The target is a MoaD/ThiS family protein from Actinomycetota.

Target sequence: MNVRVRVPTQLRDLVAGASVIEVSVGSASDRVTTVATVLDALATQHPALERRIREEQGQTRPHVNVFVGSDNVRDRDGPATPVHASEELSIIPAVSGG

Starting minibinder: ESLLDKGLKALYEVADALGFDVDDEDRKKFIKELERQVGEQVDEIYKLAKKLKKKLSKKEAEEEVIEEVKFIFKMQLLSFMKRKENQ

A model of the two together, with the target as the first chain:
Amino acid sequence: MNVRVRVPTQLRDLVAGASVIEVSVGSASDRVTTVATVLDALATQHPALERRIREEQGQTRPHVNVFVGSDNVRDRDGPATPVHASEELSIIPAVSGG
Amino acid sequence: ESLLDKGLKALYEVADALGFDVDDEDRKKFIKELERQVGEQVDEIYKLAKKLKKKLSKKEAEEEVIEEVKFIFKMQLLSFMKRKENQ
Repeated sequence: MNVRVRVPTQLRDLVAGASVIEVSVGSASDRVTTVATVLDALATQHPALERRIREEQGQTRPHVNVFVGSDNVRDRDGPATPVHASEELSIIPAVSGG
Repeated sequence: ESLLDKGLKALYEVADALGFDVDDEDRKKFIKELERQVGEQVDEIYKLAKKLKKKLSKKEAEEEVIEEVKFIFKMQLLSFMKRKENQ
């Protein structure tokens, strides 16, 4: 299963300038995964990028939001939020105070 | 028209397209916080666009900045609106 991950401009130098990367998760027949599984795979495939997204203990950094489609995962099941093959993850700067 | 002015325009154009009602006090406060961040966001994204694609003209780089900023604001505004619906 390949999951599209949209990279904010601020982090694109860590992925050779790509605006979207494909992250391999599970097997080719899988149709659904979780945010945690995608970020764990990202830690293997693009470790420098993952370090900018998560703290050492696996928590998403306070200044970073992860979206599945248009849903902020902090408003869903957090790391357990489902990710379907048709959906895209986006890494978005968080707004302080909001 | 400056890049800051274009970024501010982009913020309010996205808010309007989403039906983000700025008459609400909580929504006014949130959009004012986004306004405060516009200058830093556009400058940072412009620098990185030029670093990654050195052959971009100023106009092309500014266009990339505005498209990125529109996407970022869209996601932040949508997230805020969904939280208000679930209160």

All structures here, and all verdicts on whether a change strengthened, weakened or preserved binding, were computed rather than measured.

The first candidate put tryptophan in place of the binder's Glu33 and asparagine in place of Lys82. Glu33 had rested on the target's Val95 and hydrogen-bonded to Ser96, while Lys82 had bonded to Ser70 and formed a salt bridge with Asp71. Against the starting design, the initial reference, the pair was predicted to be harmful. The tryptophan found no steady partner, the asparagine only grazed Ser70, and the binder shifted, pulling its Phe30 and Leu34 off Val95. Losing polar anchors on separate target loops probably loosened the fit.

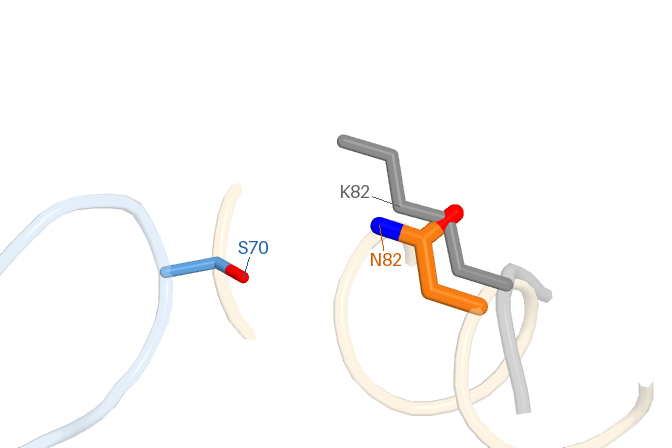
Asparagine (orange) in place of Lys82 (gray) beside the target's Ser70 (blue), with the old binder laid onto the new pose. Throughout, dashed lines are the polar contacts of just the one model drawn; only those that persist from model to model count as bonds in the text.

The next candidate had methionine in place of Gln41, asparagine in place of Glu44 and tyrosine in place of Ser79. On the target, Gln41 had brushed Pro93, Glu44 had leaned on Gln10, and Ser79 had touched Phe67 while hydrogen-bonding to Asn72 and Asp75. The prediction was that these swaps were harmful. Asn44 still reached Gln10 and Met41 skimmed Thr9, but Tyr79 met only Asn72. The binder's Glu68 also lost its salt bridge to Arg6, and its Phe71 left Ile92, perhaps because the bulky tyrosine displaced their helix.

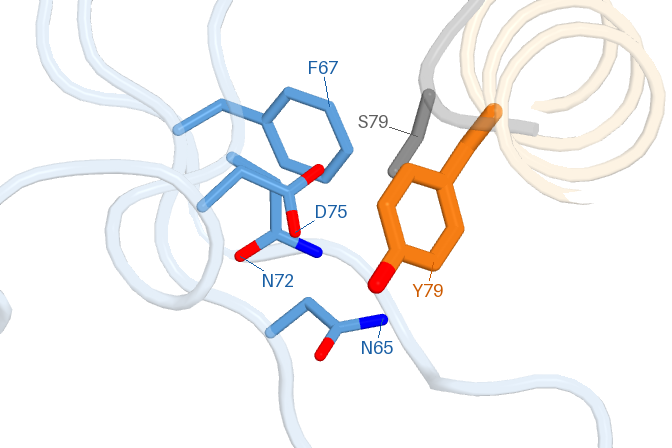
Tyrosine in place of Ser79, with the target's Asn65, Phe67, Asn72 and Asp75.

Glutamine in place of Glu44 was then paired with asparagine in place of Ser79, revisiting the contacts with the target's Gln10 and its Phe67 patch. This too was predicted to be harmful. Gln44 hardly reached Gln10, and Asn79 kept Phe67 and Asn72 but not Asp75. The weaker contact at 44 or the extra bulk at 79 could have been responsible.

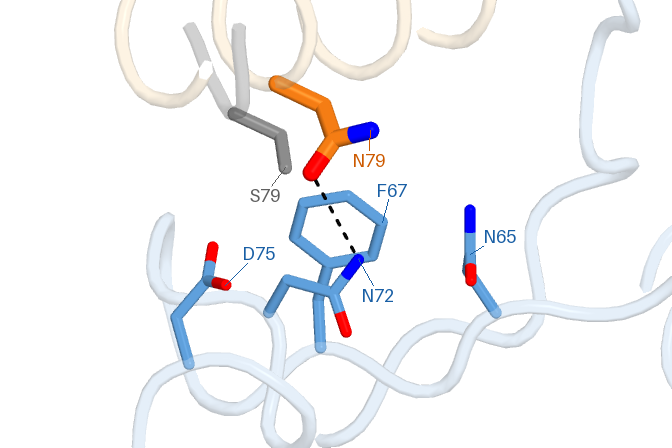
Asparagine in place of Ser79, with the target's Asn65, Phe67, Asn72 and Asp75.

Another candidate combined glutamine in place of Glu44 and tyrosine in place of Ser79 with aspartate in place of Leu52, which had lain against the target's Asp13 and Gly17. The set was predicted to be very harmful, and no reliable complex emerged. A carboxylate beside Asp13 may have added repulsion to any crowding from the tyrosine.

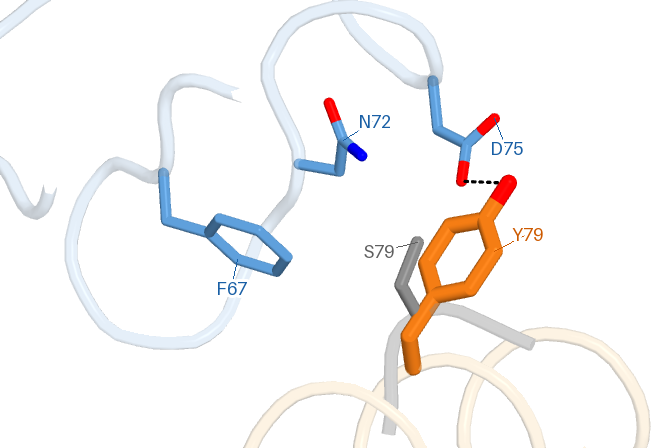
Tyrosine in place of Ser79, near the target's Phe67, Asn72 and Asp75.

Threonine in place of Glu33 came with valine in place of Ala49 and glutamine in place of Glu68. Glu33 had bordered the target's Val95 and Ser96, and Ala49 had no steady contact. Glu68 had formed salt bridges with Arg6 and Arg12 and hydrogen-bonded to the side chain and backbone of Thr9. Together the swaps were predicted to be severely harmful, leaving the binder's position uncertain. Neutralizing a charge held between arginines was a plausible cause, though it was not tested alone.

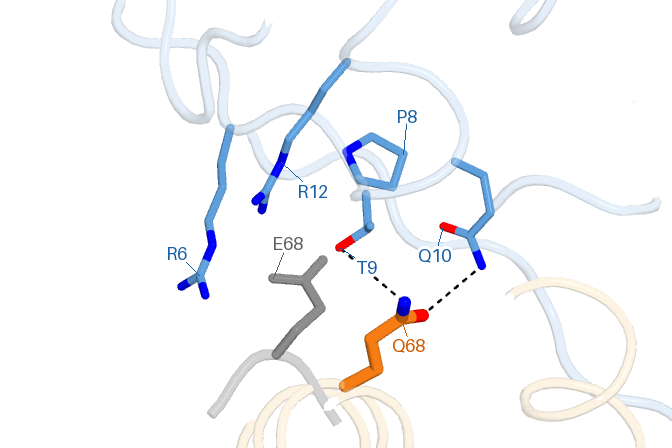
Glutamine in place of Glu68, with the target's Arg6, Thr9 and Arg12.

The following candidate carried isoleucine in place of Gln41, threonine in place of Glu68 and isoleucine in place of Gln76. Besides the light touch of Gln41 and the arginine bridges of Glu68, this involved Gln76's hydrogen bond to the backbone of the target's Pro93 and its contact with Val95. The computed effect was strongly harmful, with no trustworthy binding arrangement. Threonine cannot form salt bridges and an isoleucine side chain cannot hydrogen-bond, so either loss might have mattered.

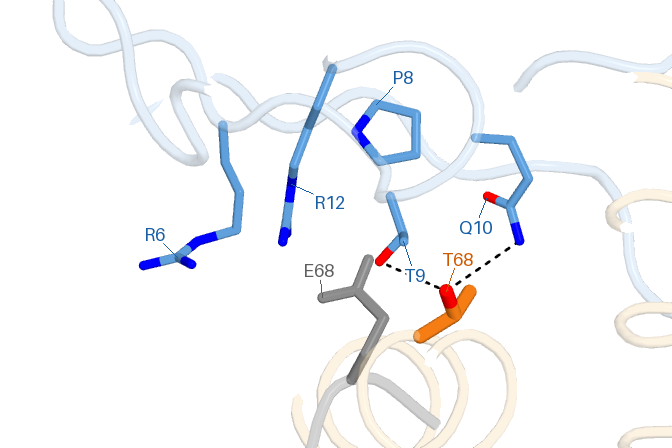
Threonine in place of Glu68, with the target's Arg6, Thr9 and Arg12.

Aspartate in place of Gln76 was tried alone, at the same site on the target's Pro93 and Val95. It was predicted to be very harmful, and the binder could not be placed with confidence. A backbone carbonyl such as that of Pro93 needs a hydrogen-bond donor. Aspartate, shorter and negatively charged, presumably offered none and sat poorly beside nonpolar side chains.

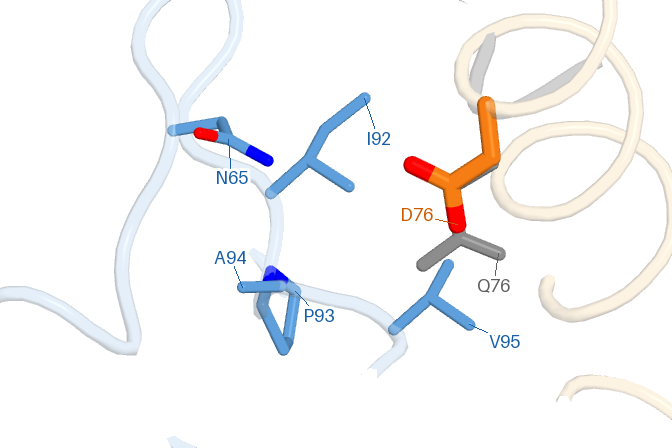
Aspartate in place of Gln76, with the target's Ile92, Pro93, Ala94 and Val95.

Tyrosine in place of Met75 was next joined to tyrosine in place of Ser79. The methionine had covered the target's Phe67, Ser70 and Ile92, and the serine, a helical turn away, had also met Phe67. Modelling rated the pair highly harmful and gave no dependable complex. Neighboring rings probably demanded more room than this surface allowed.

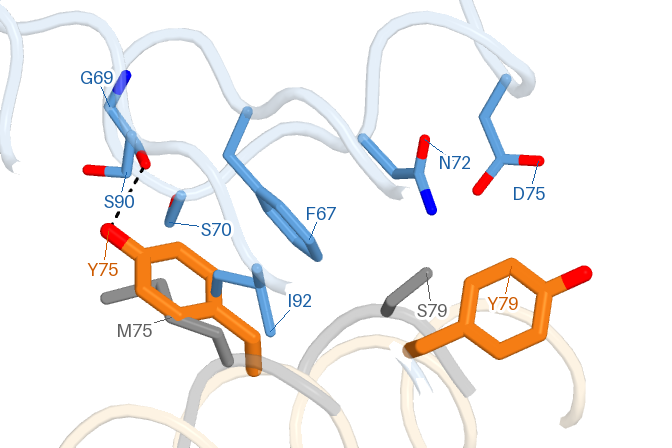
Tyrosines in place of Met75 and Ser79, with the target's Phe67, Ser70, Asn72 and Ile92.

Leucine in place of Gln41 was combined with histidine in place of Gln76. The first glutamine had only skirted the target's Pro93, whereas the second had bonded to its backbone and touched Val95. These swaps were predicted to be very helpful, and the candidate became the reference. His76 kept the backbone bond and spread over Ile92, Ala94 and Val95, while Leu41 just grazed Gln10. The binder's Gln37 now engaged Val95 and the Ser96 backbone, and its Phe30 reached Gly97, although Glu33 left Val95 and Ser79 lost its bond to Asn72. A ring that both donates and packs likely suited the target's C-terminal tail, but the leucine's share could not be separated.

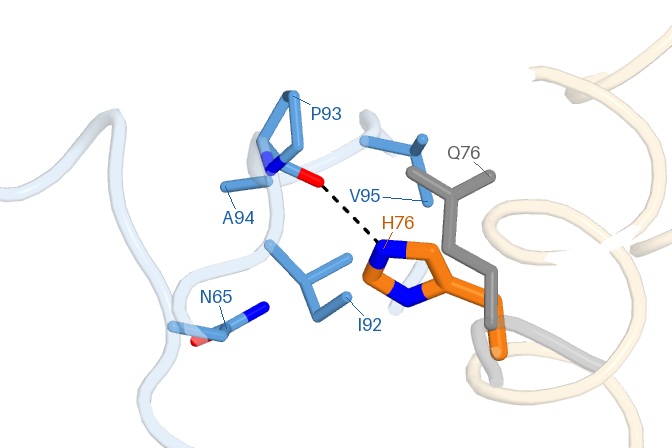
Histidine in place of Gln76, with the target's Ile92, Pro93, Ala94 and Val95.

Onto this reference went leucine in place of Glu33, arginine in place of Glu44 and glutamine in place of Phe71. The glutamates had touched the target's Ser96 and hydrogen-bonded to Gln10, respectively, and Phe71 had lain across Arg6, Ser90 and Ile92. The result was predicted to be greatly harmful, with no credible placement of the binder. Removing a broad ring from the target's strands may have been costly, as may the charge reversal at 44.

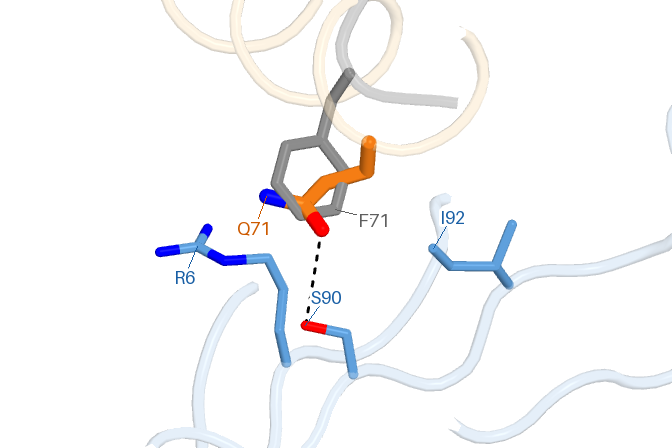
Glutamine in place of Phe71, with the target's Arg6, Ser90 and Ile92.

Leucine in place of Glu33, beside the target's Ser96, was also tried with phenylalanine in place of Ser79, which had touched Phe67 and bonded to Asp75. A strongly harmful effect was predicted, and the complex was again ill defined. Another large ring at 79 suggested crowding, though the leucine could also have contributed.

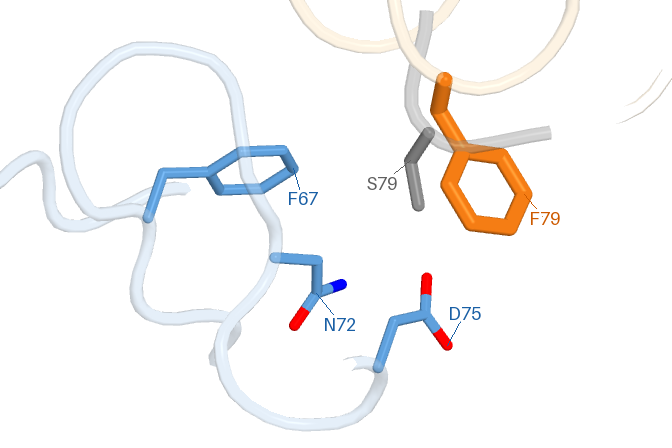
Phenylalanine in place of Ser79, with the target's Phe67, Asn72 and Asp75.

A single swap put asparagine in place of Met75, which had contacted the target's Phe67, Ser70 and Ile92. It was predicted to be helpful and was carried into a new reference. Asn75 retained Phe67 and Ile92 but no longer reached Ser70. No added contact explained the gain, although a compact residue may simply have fitted more easily.

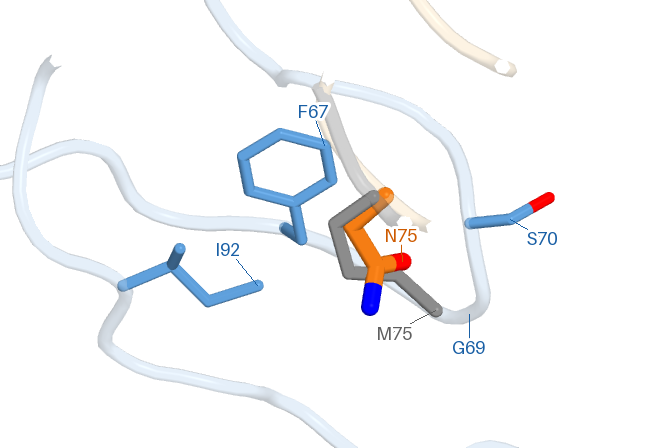
Asparagine in place of Met75, with the target's Phe67, Gly69, Ser70 and Ile92.

Asparagine in place of Gln37 and valine in place of Ile72 each shortened a side chain. Gln37 had lain along the target's Val95 and Ser96, bonding to the latter's backbone, and Ile72 had rested on Ile92 and Pro93. The pair was predicted to be very harmful, yielding no convincing complex. The shorter amide may have fallen short of the Ser96 backbone.

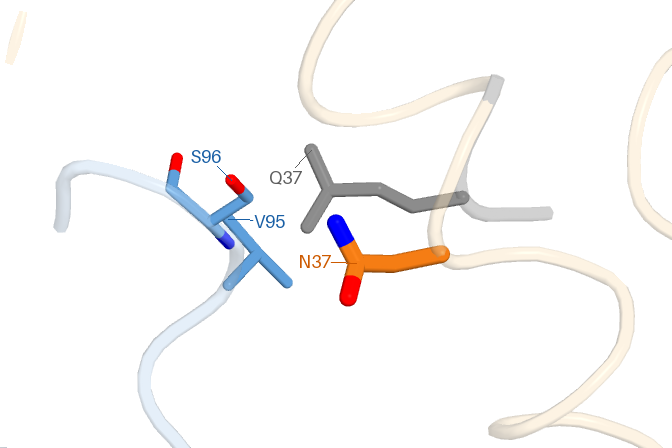
Asparagine in place of Gln37, with the target's Val95 and Ser96.

A further candidate had tyrosine in place of Glu44, glutamate in place of Leu48 and methionine in place of Phe80. Glu44 and Leu48 had both met the target's Gln10, the former through a hydrogen bond, and Phe80 had brushed Gly97. The combination was computed to be severely harmful. Tyr44 scarcely touched Gln10 and Met80 had no steady partner. Glu48 kept Gln10 and gained a salt bridge to the target's Arg52, but the binder's Ile45 left Thr9 and its Leu52 left Arg12 and Asp13. The new bridge apparently could not make up for the disturbed packing.

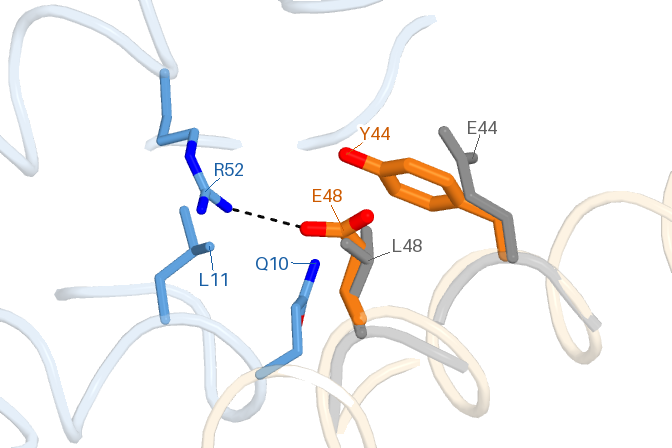
Glutamate in place of Leu48 and tyrosine in place of Glu44, with the target's Gln10, Leu11 and Arg52 and the old binder laid onto the new pose.

Phenylalanine in place of Gln37, asparagine in place of His76 and tryptophan in place of Ser79 came next. The old residues had hydrogen-bonded, respectively, to the target's Ser96 backbone, Pro93 backbone and Asp75. The set was predicted to be highly harmful, and no binding arrangement could be trusted. It probably weakened the hold on the tail while crowding position 79.

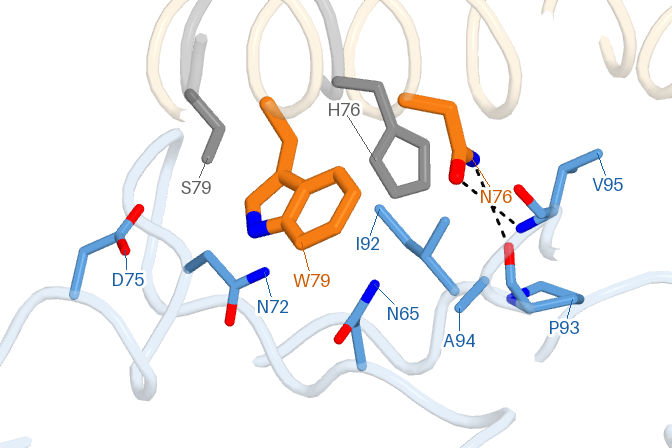
Asparagine in place of His76 and tryptophan in place of Ser79, with the target's Asn72, Asp75, Pro93 and Val95.

Alanine in place of Leu48, valine in place of Ile72 and alanine in place of Ser79 were then combined. On the target, Leu48 had touched Gln10, Ile72 had met Ile92 and Pro93, and Ser79 had touched Phe67 and bonded to Asp75. The swaps were predicted to be helpful, and all were kept. Ala48 reached Thr9 as well as Gln10, Val72 preserved the isoleucine's contacts, and Ala79 stayed on Phe67 without the hydrogen bond. The binder's Leu52 gained Gly17 and its His76 gained Phe67, suggesting that smaller side chains let the helices settle closer. Valine's presence here also made Asn37 the likelier culprit in their earlier pairing.

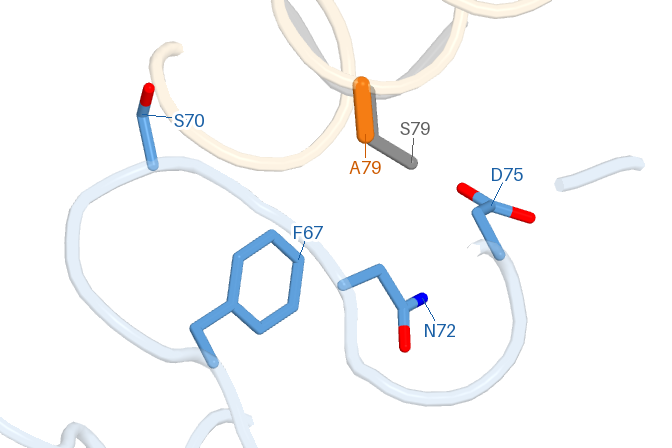
Alanine in place of Ser79, with the target's Phe67, Ser70, Asn72 and Asp75.

That candidate was the best overall, predicted to bind far better than the start and with a confidently modelled interface. It carried Leu41, Ala48, Val72, Asn75, His76 and Ala79.

Final minibinder: ESLLDKGLKALYEVADALGFDVDDEDRKKFIKELERQVGELVDEIYKAAKKLKKKLSKKEAEEEVIEEVKFVFKNHLLAFMKRKENQ

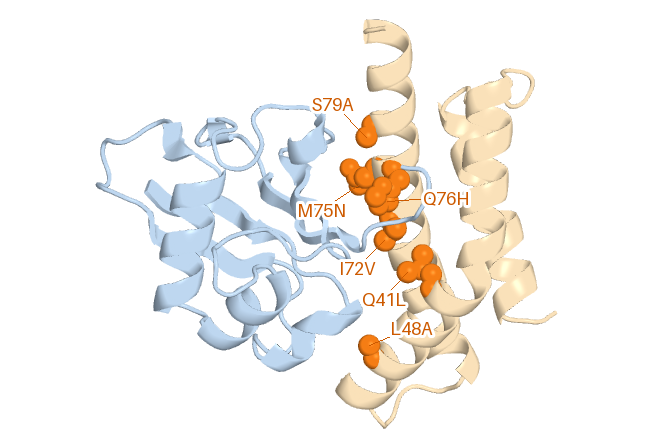
The final complex, with the target pale blue, the binder pale orange and the changed side chains as orange spheres.

The predictions favored a binder that held the target's tail with hydrogen-bond donors of sufficient reach: His76 to the Pro93 backbone and Gln37 to the Ser96 backbone, with the binder's Phe30 and Leu34 packed around Val95. They favored keeping the binder's Glu68 between the target's Arg6 and Arg12, Glu44 at Gln10, and Phe71 over the strands. At the edges, the binder's Lys51, Lys82 and Arg83 paired with the target's Asp13, Asp71 and Asp75. Compact residues suited binder positions 48, 72, 75 and 79. Aspartate at 76 was disfavored on its own. On evidence from combined swaps only, so were rings at 75 or 79, an acid at 48 or 52, and loss of the charge at 68.